Mutating an antibody Fv against ribosomal protein uS19c

A site that mixes charged side chains with exposed nonpolar ones poses two chemical problems at once. A binder must cover the nonpolar atoms closely, and it must offer new partners to the polar groups that it strips of water. The target here, small ribosomal subunit protein uS19c, presents such a surface to an antibody Fv. All structures and binding effects below are computed, not measured.

Target sequence: MGRSLKKGPFVADSLLRKVEKQNATEDKSVIKTWSRSSTILPMMIGHTIAVHNGKVHIPVFLTEQMVGHKLGEFAPTRTFRGHIKDKKGTR

Starting Fv: VH: QVQLVQSGAEVKKPGASVKVSCKASGYTLLGSYIHWVRQAPGQGLEWMGRIMYSDGAIKYAPRLQDRVTMTRDTSTSTVYMELSSLRSEDTAVYYCARTSVDGGKYISVWGQGTTVTVSS VL: DVVMTQSPLSLPVTLGQPASISCKSSQSLTNDKGNTYLNWFQQRPGQSPRRLIYKGEPDHSGVPDRFSGSGSGTDFTLKISRVEAEDVGVYYCMQNLHDPYTFGQGTRLEIK

Computed backbone of the complex, before any changes:
Amino acid sequence: MGRSLKKGPFVADSLLRKVEKQNATEDKSVIKTWSRSSTILPMMIGHTIAVHNGKVHIPVFLTEQMVGHKLGEFAPTRTFRGHIKDKKGTR
Amino acid sequence: QVQLVQSGAEVKKPGASVKVSCKASGYTLLGSYIHWVRQAPGQGLEWMGRIMYSDGAIKYAPRLQDRVTMTRDTSTSTVYMELSSLRSEDTAVYYCARTSVDGGKYISVWGQGTTVTVSS
Amino acid sequence: DVVMTQSPLSLPVTLGQPASISCKSSQSLTNDKGNTYLNWFQQRPGQSPRRLIYKGEPDHSGVPDRFSGSGSGTDFTLKISRVEAEDVGVYYCMQNLHDPYTFGQGTRLEIK
């Protein structure tokens, strides 16, 4: 439900509140979210956020190098098939 | 091997302010809370408040909220605690402490303490 | 404010023997999900406090395995299975569920 952009990158409000509460009490519970478009913020580092990929929630442990990326980047949405070689063509 | 290094001892008169710094070395403070805790001579511990380093969100102990200010400077990995309108009862050792969860483990580190003496 | 009451306040112990410190809170520290927001700290003479236990788990800062914490609701215990000379100091419990966070009055552990 978070659509405000007035202070920076997008983060769903429900996700932000859950992370803030857990940070205040140092909880280790996995946080489920459907918000693939939420940006990973510094305050989220050290949490495990389970991101829905269309079928299941994929648990993602957040590290410093992930800051600025979107959660959905770490929970792929489709089955990979081996068509990469078909795109190799030139030298 | 995170270390928190606090600024040196201070002697102040009643009514003055004191600003204590707490600087991290070794690792980043991202994802960490920095707490401030004080200990009067011969007494136990009193929690003063905490700041979330990454976004600056703060909670103060209600008894001190009108006199305490916590800030951070992310460019230097430093947090500050300022206490105004000092009284003799504010004489104490002031500690900063980092708490975090890393890899599912609880981790804490404490600074060495800063002695603040308030005397007339 | 939540009152944290420790007993005993003074604990003389023989080297190598077990030690146990009690902490009681005026309100429950256990939430709906079973998480218990209880901390144990050690302060050696002349040193900063050090967290030993949080939520029943040892702090990942090098806490020796002879320290353990148990309890829920309002009654908590810190145990030292075999006291060593380096364990001399004051031990504090602390709650961080209710605002403001509050400490017990401390238990001084000394070697007989």

The prefixes H: and L: mark the binder's heavy and light chains, and residues without a prefix belong to the target. Numbering is sequential along each chain. Each mutant is built on and compared with the template, the best design up to that point.

1. Benchmarked against the starting template, H:D55N/L:Y54L ranks lower for predicted binding. One mutation removes a negative charge from CDR-H2, and the other replaces a framework phenol with an aliphatic side chain. Neither Fv can be placed reliably on the target, so no contact can be blamed.

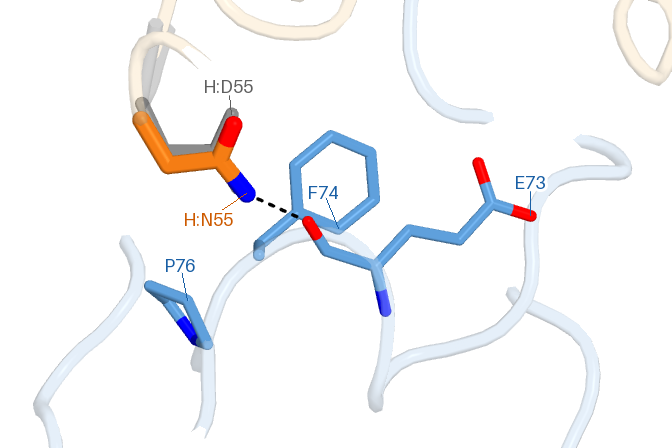
H:D55N near Glu73, Phe74 and Pro76, with the template overlaid on the mutant's pose, the old side chain gray, the new one orange and target residues blue. These views use one predicted model apiece and draw its polar contacts as dashes; the text follows the consensus of the predictions, so the two can differ.

2. When introduced into this binder, H:T28V/H:Y33F/L:Y54V/L:N96S is predicted to impair binding. CDR-H1 loses two hydroxyl groups, the light framework loses an aromatic ring, and a CDR-L3 amide becomes a small alcohol. The pose remains uncertain, and the four effects cannot be separated.

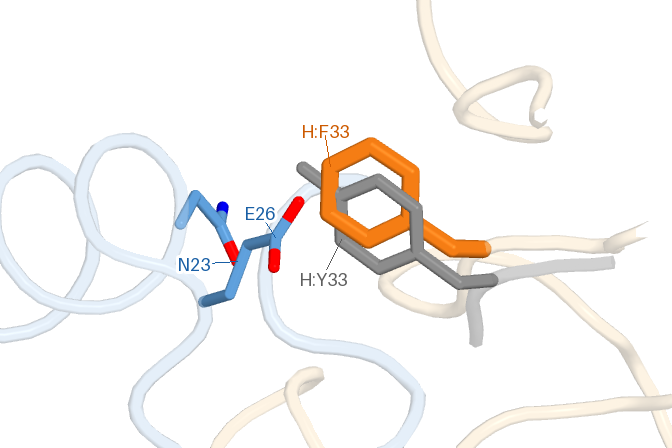
H:Y33F near Asn23 and Glu26, with the template overlaid on the mutant's pose.

3. In mutant H:S54M/H:V101D/H:D102V/L:E57Y, predicted binding is diminished. The paired CDR-H3 mutations shift a carboxylate by one position, while CDR-H2 gains a thioether and CDR-L2 trades an acid for a ring. Without a dependable pose, contacts offer no explanation.

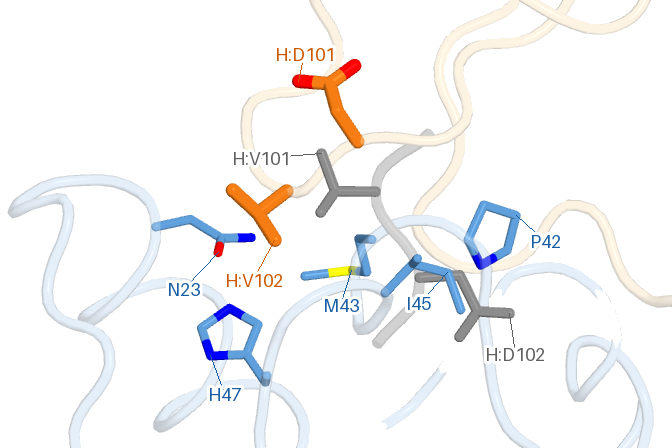
H:V101D/H:D102V near Asn23, Pro42, Met43, Ile45 and His47, with the template overlaid on the mutant's pose.

4. In the presence of H:L30W/H:R50Y/H:T99K/L:E57R, modelled binding appears diminished. Aromatic side chains enter CDR-H1 and CDR-H2, the latter at the cost of a positive charge, and basic ones enter CDR-H3 and CDR-L2. This redistribution of bulk and charge still yields no well-defined complex.

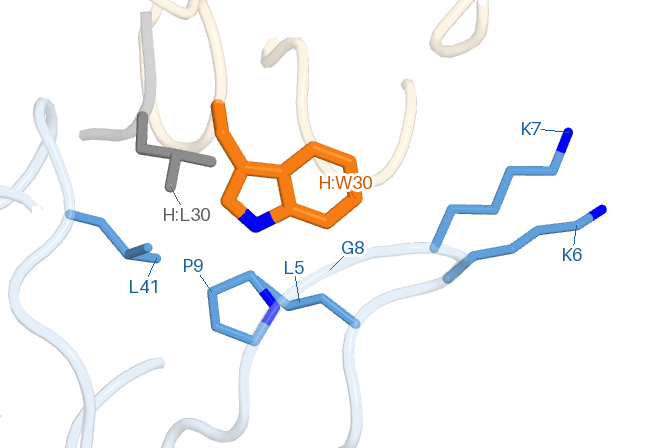
H:L30W near Leu5 through Pro9 and Leu41, with the template overlaid on the mutant's pose.

5. Under L:N96E, the interface is expected to become weaker. This single mutation shows that a longer, acidic side chain is less favored than asparagine at this CDR-L3 position, at least in the starting Fv. The structural cause is unknown, since neither pose is trustworthy.

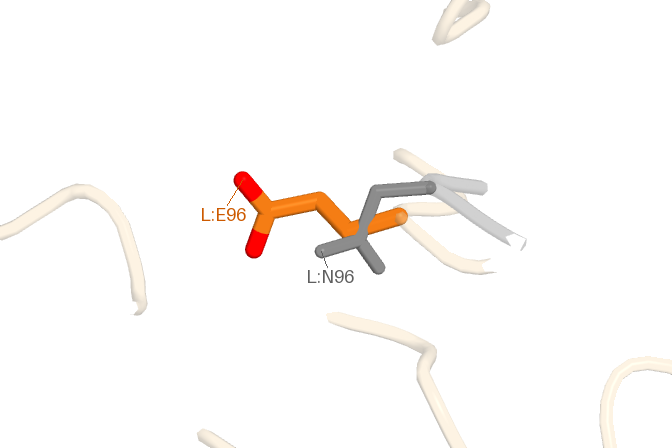
L:N96E, with the template overlaid on the mutant's pose and no target residue near enough to draw.

6. Binding is evaluated for H:D55F/H:S100G/H:Y106N/L:N96V, which hurts it in the prediction. Two polar side chains become hydrophobic, and CDR-H3 loses a ring and gains a glycine. Glycine may loosen the loop, but there is no settled pose against which to check that idea.

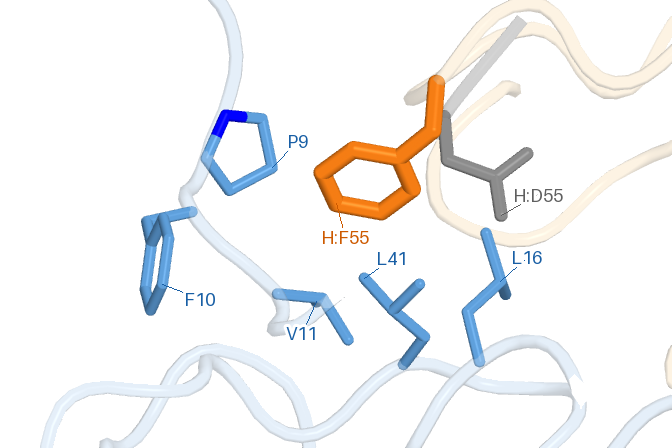
H:D55F near Pro9, Phe10, Val11, Leu16 and Leu41, with the template overlaid on the mutant's pose.

7. Benchmarked against the template, H:T28S ranks about equally for predicted binding. Serine keeps the hydroxyl of this CDR-H1 threonine and gives up only a methyl group, which seems to matter little while the pose is unresolved. The starting Fv remains the template.

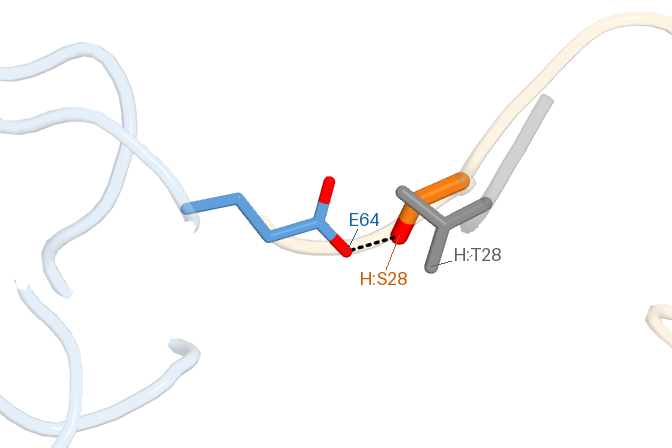
H:T28S with target residue Glu64.

8. When introduced into this binder, H:T99W greatly improves predicted binding. The Fv now takes a definite pose, in which H:Arg50 lies against Ala24 and the backbone of H:Ser100 hydrogen-bonds to Glu26. Yet H:Trp99 itself only grazes Glu26, so direct contact hardly explains the gain. A plausible inference is that the large indole braces CDR-H3 in a shape that suits the target. This mutant becomes the template.

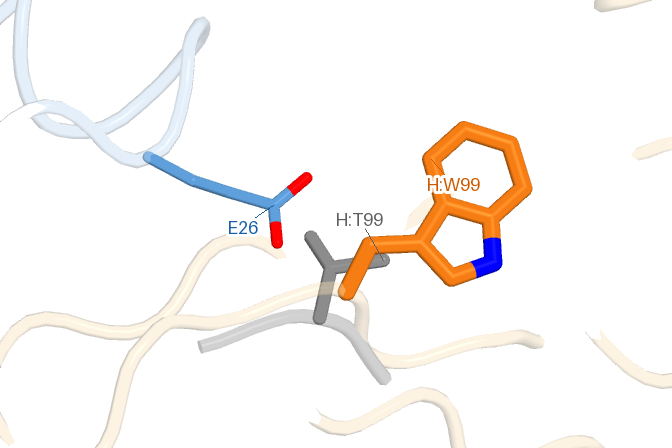
H:T99W near Glu26, with the preceding template overlaid on the mutant's pose.

9. In mutant H:W99H, predicted binding is sharply diminished. Histidine makes the same marginal contact with Glu26, and the mutant even gains contacts with Lys28, through a backbone hydrogen bond from H:Gly104 and packing by H:Tyr106. The contacts therefore do not account for the loss. Since both threonine and histidine fall far short of tryptophan, the position probably needs the size or nonpolar surface of the indole. H:Trp99 stays.

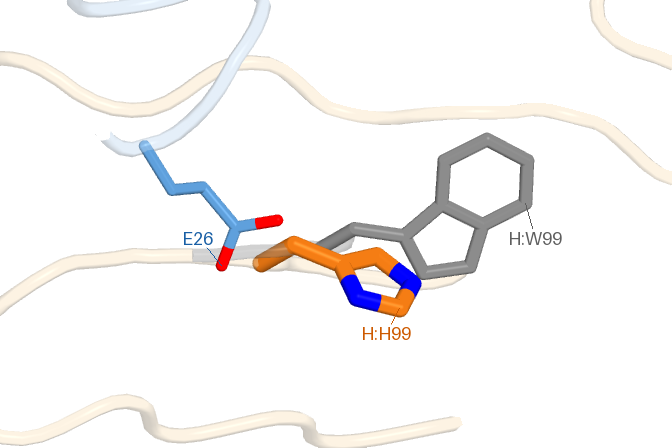
H:W99H with target residue Glu26.

10. In the presence of H:R50Q/H:S54N, modelled binding appears greatly diminished. In the template, these CDR-H2 residues reach different parts of the site: H:Arg50 rests on the helical Ala24, and H:Ser54 brushes Pro42 and Met43. With amides at both positions, the pose is no longer reliable. Losing the reach or charge of arginine may be responsible, although crowding by asparagine cannot be excluded.

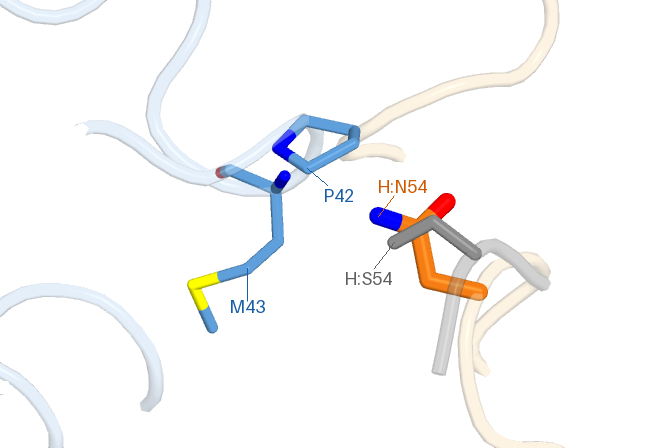
H:S54N with target residues Pro42 and Met43.

11. Under H:G31S/L:N96H, the interface is expected to become much weaker. In the template, H:Gly31 lightly touches Asn23, Pro42 and Met43, as L:Asn96 does Ala24, Thr25 and Glu26. Both replacements are larger, and the mutant has no dependable pose. Light contact need not mean spare room, and glycine also permits backbone angles that serine disfavors. Either mutation could be the cause.

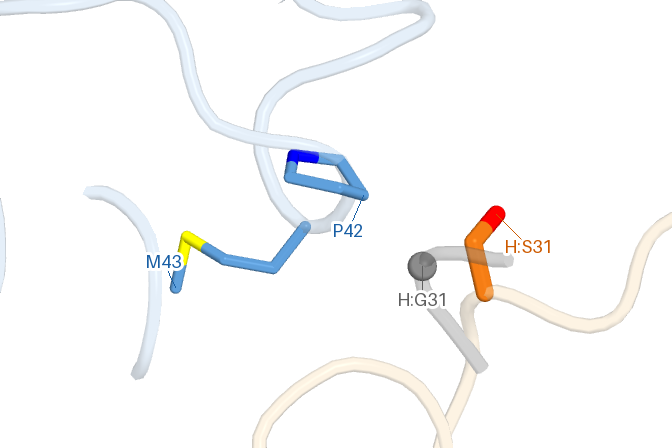
H:G31S near Pro42 and Met43, with the mutant overlaid on the template's pose.

12. Binding is evaluated for H:D55E/H:S100T, which helps it in the prediction. H:Asp55 sits close to the like charge of Glu20. Glutamate, one methylene longer, instead lies along Leu41, Pro42 and Met43 and hydrogen-bonds to the Met43 backbone. H:Tyr33 also gains a hydrogen bond to the Glu20 backbone, while H:Thr100 keeps the main-chain bond that serine makes to Glu26. Relief of repulsion and added packing are likely contributors, but neither mutation is tested alone. Both are carried forward.

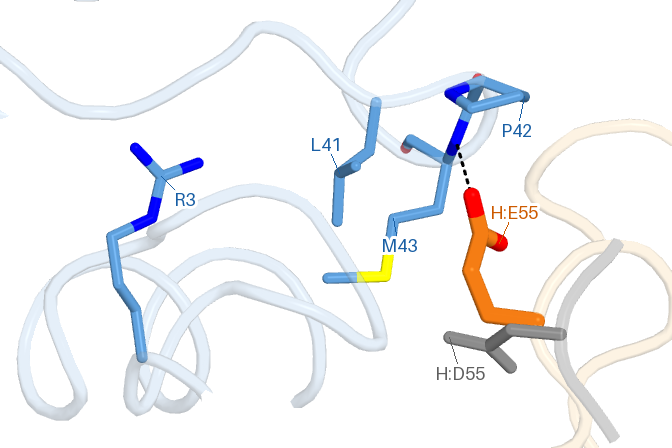
H:D55E with target residues Arg3, Leu41, Pro42 and Met43.

13. Benchmarked against the new template, H:G31A/H:I107L ranks far lower for predicted binding. H:Ala31 presses on Met43, which glycine only brushes, and H:Leu107, like isoleucine, scarcely reaches Glu26. Elsewhere, hydrogen bonds disappear between H:Tyr33 and the Glu20 backbone and between the L:Leu97 backbone and Lys21. The added methyl may push the Fv out of register with the helix, or the altered branching may disturb CDR-H3.

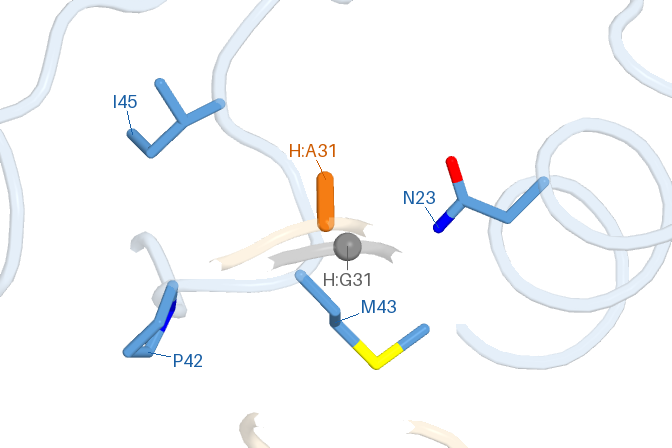
H:G31A with target residues Asn23, Pro42, Met43 and Ile45.

14. In the presence of H:G31Q/H:Y33H/H:V101T/L:N96P, computed binding appears severely diminished. In the template, H:Tyr33 bonds to the Glu20 backbone and covers Asn23 and Ala24, while H:Val101 fits against Glu26 and Lys28. Histidine shortens the first side chain, and threonine makes the second polar. The lightly contacting H:Gly31 and L:Asn96 acquire bulk and a backbone constraint, respectively. The pose becomes uncertain, and no single cause can be assigned.

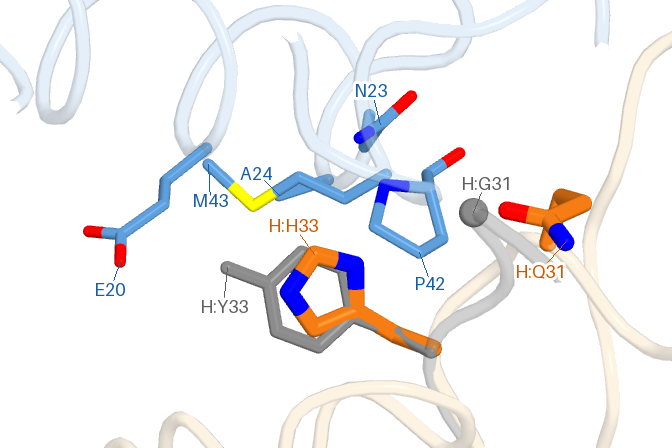
H:G31Q/H:Y33H near Glu20, Asn23, Ala24, Pro42 and Met43, with the mutant overlaid on the template's pose.

15. Under H:R50K, the interface is expected to become far weaker. Arginine packs against Ala24, whereas lysine finds no consistent target contact. H:Tyr33 and H:Glu55 lose their hydrogen bonds to the target backbone, and H:Glu55 leaves Leu41. New contacts with Lys28, a salt bridge from L:Glu57 and packing by H:Tyr106, do not compensate. Because charge is conserved, the flat guanidinium group probably matters for its shape and its ability to organize neighboring residues.

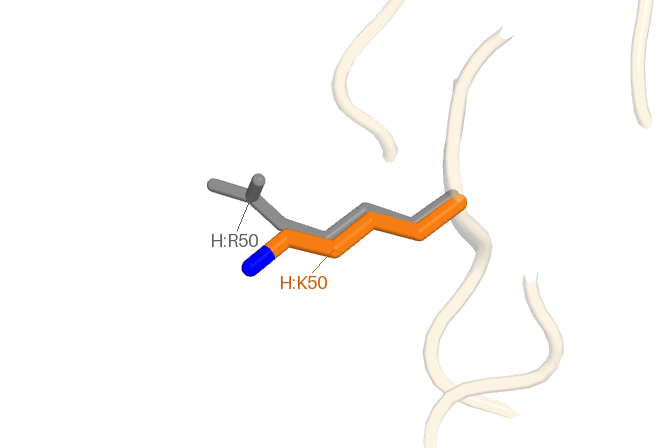
H:R50K, with the template overlaid on the mutant's pose and no target residue near enough to draw.

16. Binding is evaluated for H:L30I/H:Y106H/L:L97K/L:Y101F, which helps it in the prediction. H:Ile30 settles against Pro42, which leucine only grazes. H:His106 retains the packing of tyrosine against Glu26 and adds a hydrogen bond to it. L:Lys97 keeps the main-chain bond to Lys21. L:Phe101 rests on Ala24 but lacks the hydroxyl that bonds to its backbone, a role that L:Asn96 now takes. H:Thr100 loses its backbone bond to Glu26. The benefit belongs to the set, and all four mutations are kept.

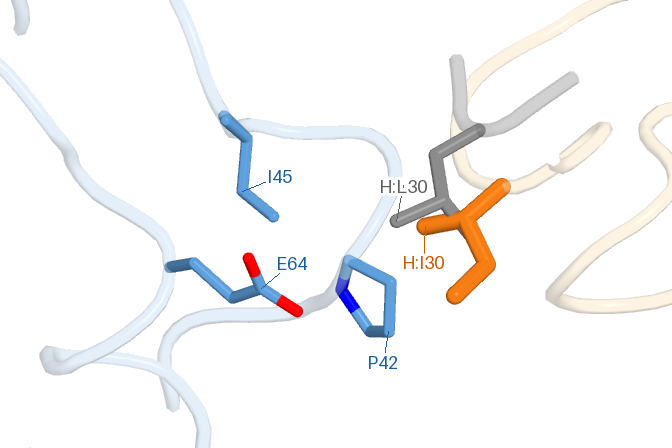
H:L30I with target residues Pro42, Ile45 and Glu64.

The best design overall is mutant 16, which carries H:L30I/H:D55E/H:T99W/H:S100T/H:Y106H/L:L97K/L:Y101F. It ranks far above the starting Fv for predicted binding, and its interface is modelled with confidence.

Final Fv: VH: QVQLVQSGAEVKKPGASVKVSCKASGYTLIGSYIHWVRQAPGQGLEWMGRIMYSEGAIKYAPRLQDRVTMTRDTSTSTVYMELSSLRSEDTAVYYCARWTVDGGKHISVWGQGTTVTVSS VL: DVVMTQSPLSLPVTLGQPASISCKSSQSLTNDKGNTYLNWFQQRPGQSPRRLIYKGEPDHSGVPDRFSGSGSGTDFTLKISRVEAEDVGVYYCMQNKHDPFTFGQGTRLEIK

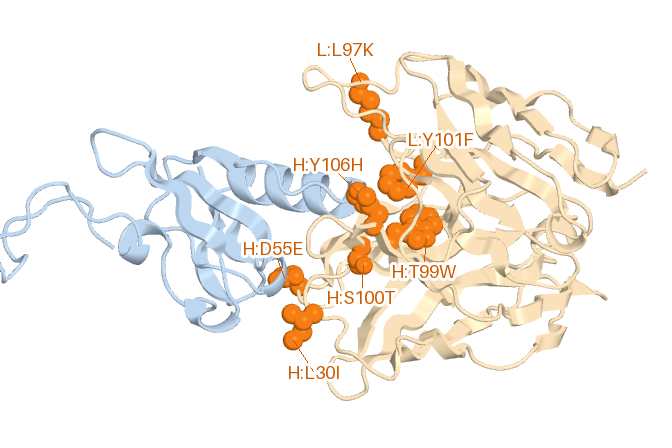
The whole final complex, with the target pale blue, the binder pale orange and side chains that differ from the start as orange spheres.

The predictions favor a binder that meets three parts of this target. On the helix from Glu20 to Thr25, they favor flat side chains over the small Ala24, here H:Tyr33, H:Arg50 and L:Phe101. H:Tyr33, L:Asn96 and L:Tyr54 supply hydrogen bonds to the helix backbone, and the main chain of L:Lys97 engages Lys21.

On the adjoining loop, they favor cations and hydrogen-bond donors for the acids: L:Arg51 and H:His106 for Glu26, and L:Lys55 and L:Tyr37 for Asp27, with H:Val101 packing alongside. On the nonpolar patch from Leu41 to Met43, they favor close packing by H:Ile30, H:Met52 and the small H:Ser54, together with H:Glu55, which is long enough to cross the patch and bond to its backbone.

The clearest single preferences are for H:Trp99, despite its slight contact, and for H:Arg50. Even histidine and lysine, respectively, are poor substitutes. The predictions also discourage an acid close to Glu20 and any enlargement of H:Gly31, although that evidence comes only from combined mutations. Extra contacts with Lys28 are not expected to make up for losing either the tryptophan or the arginine.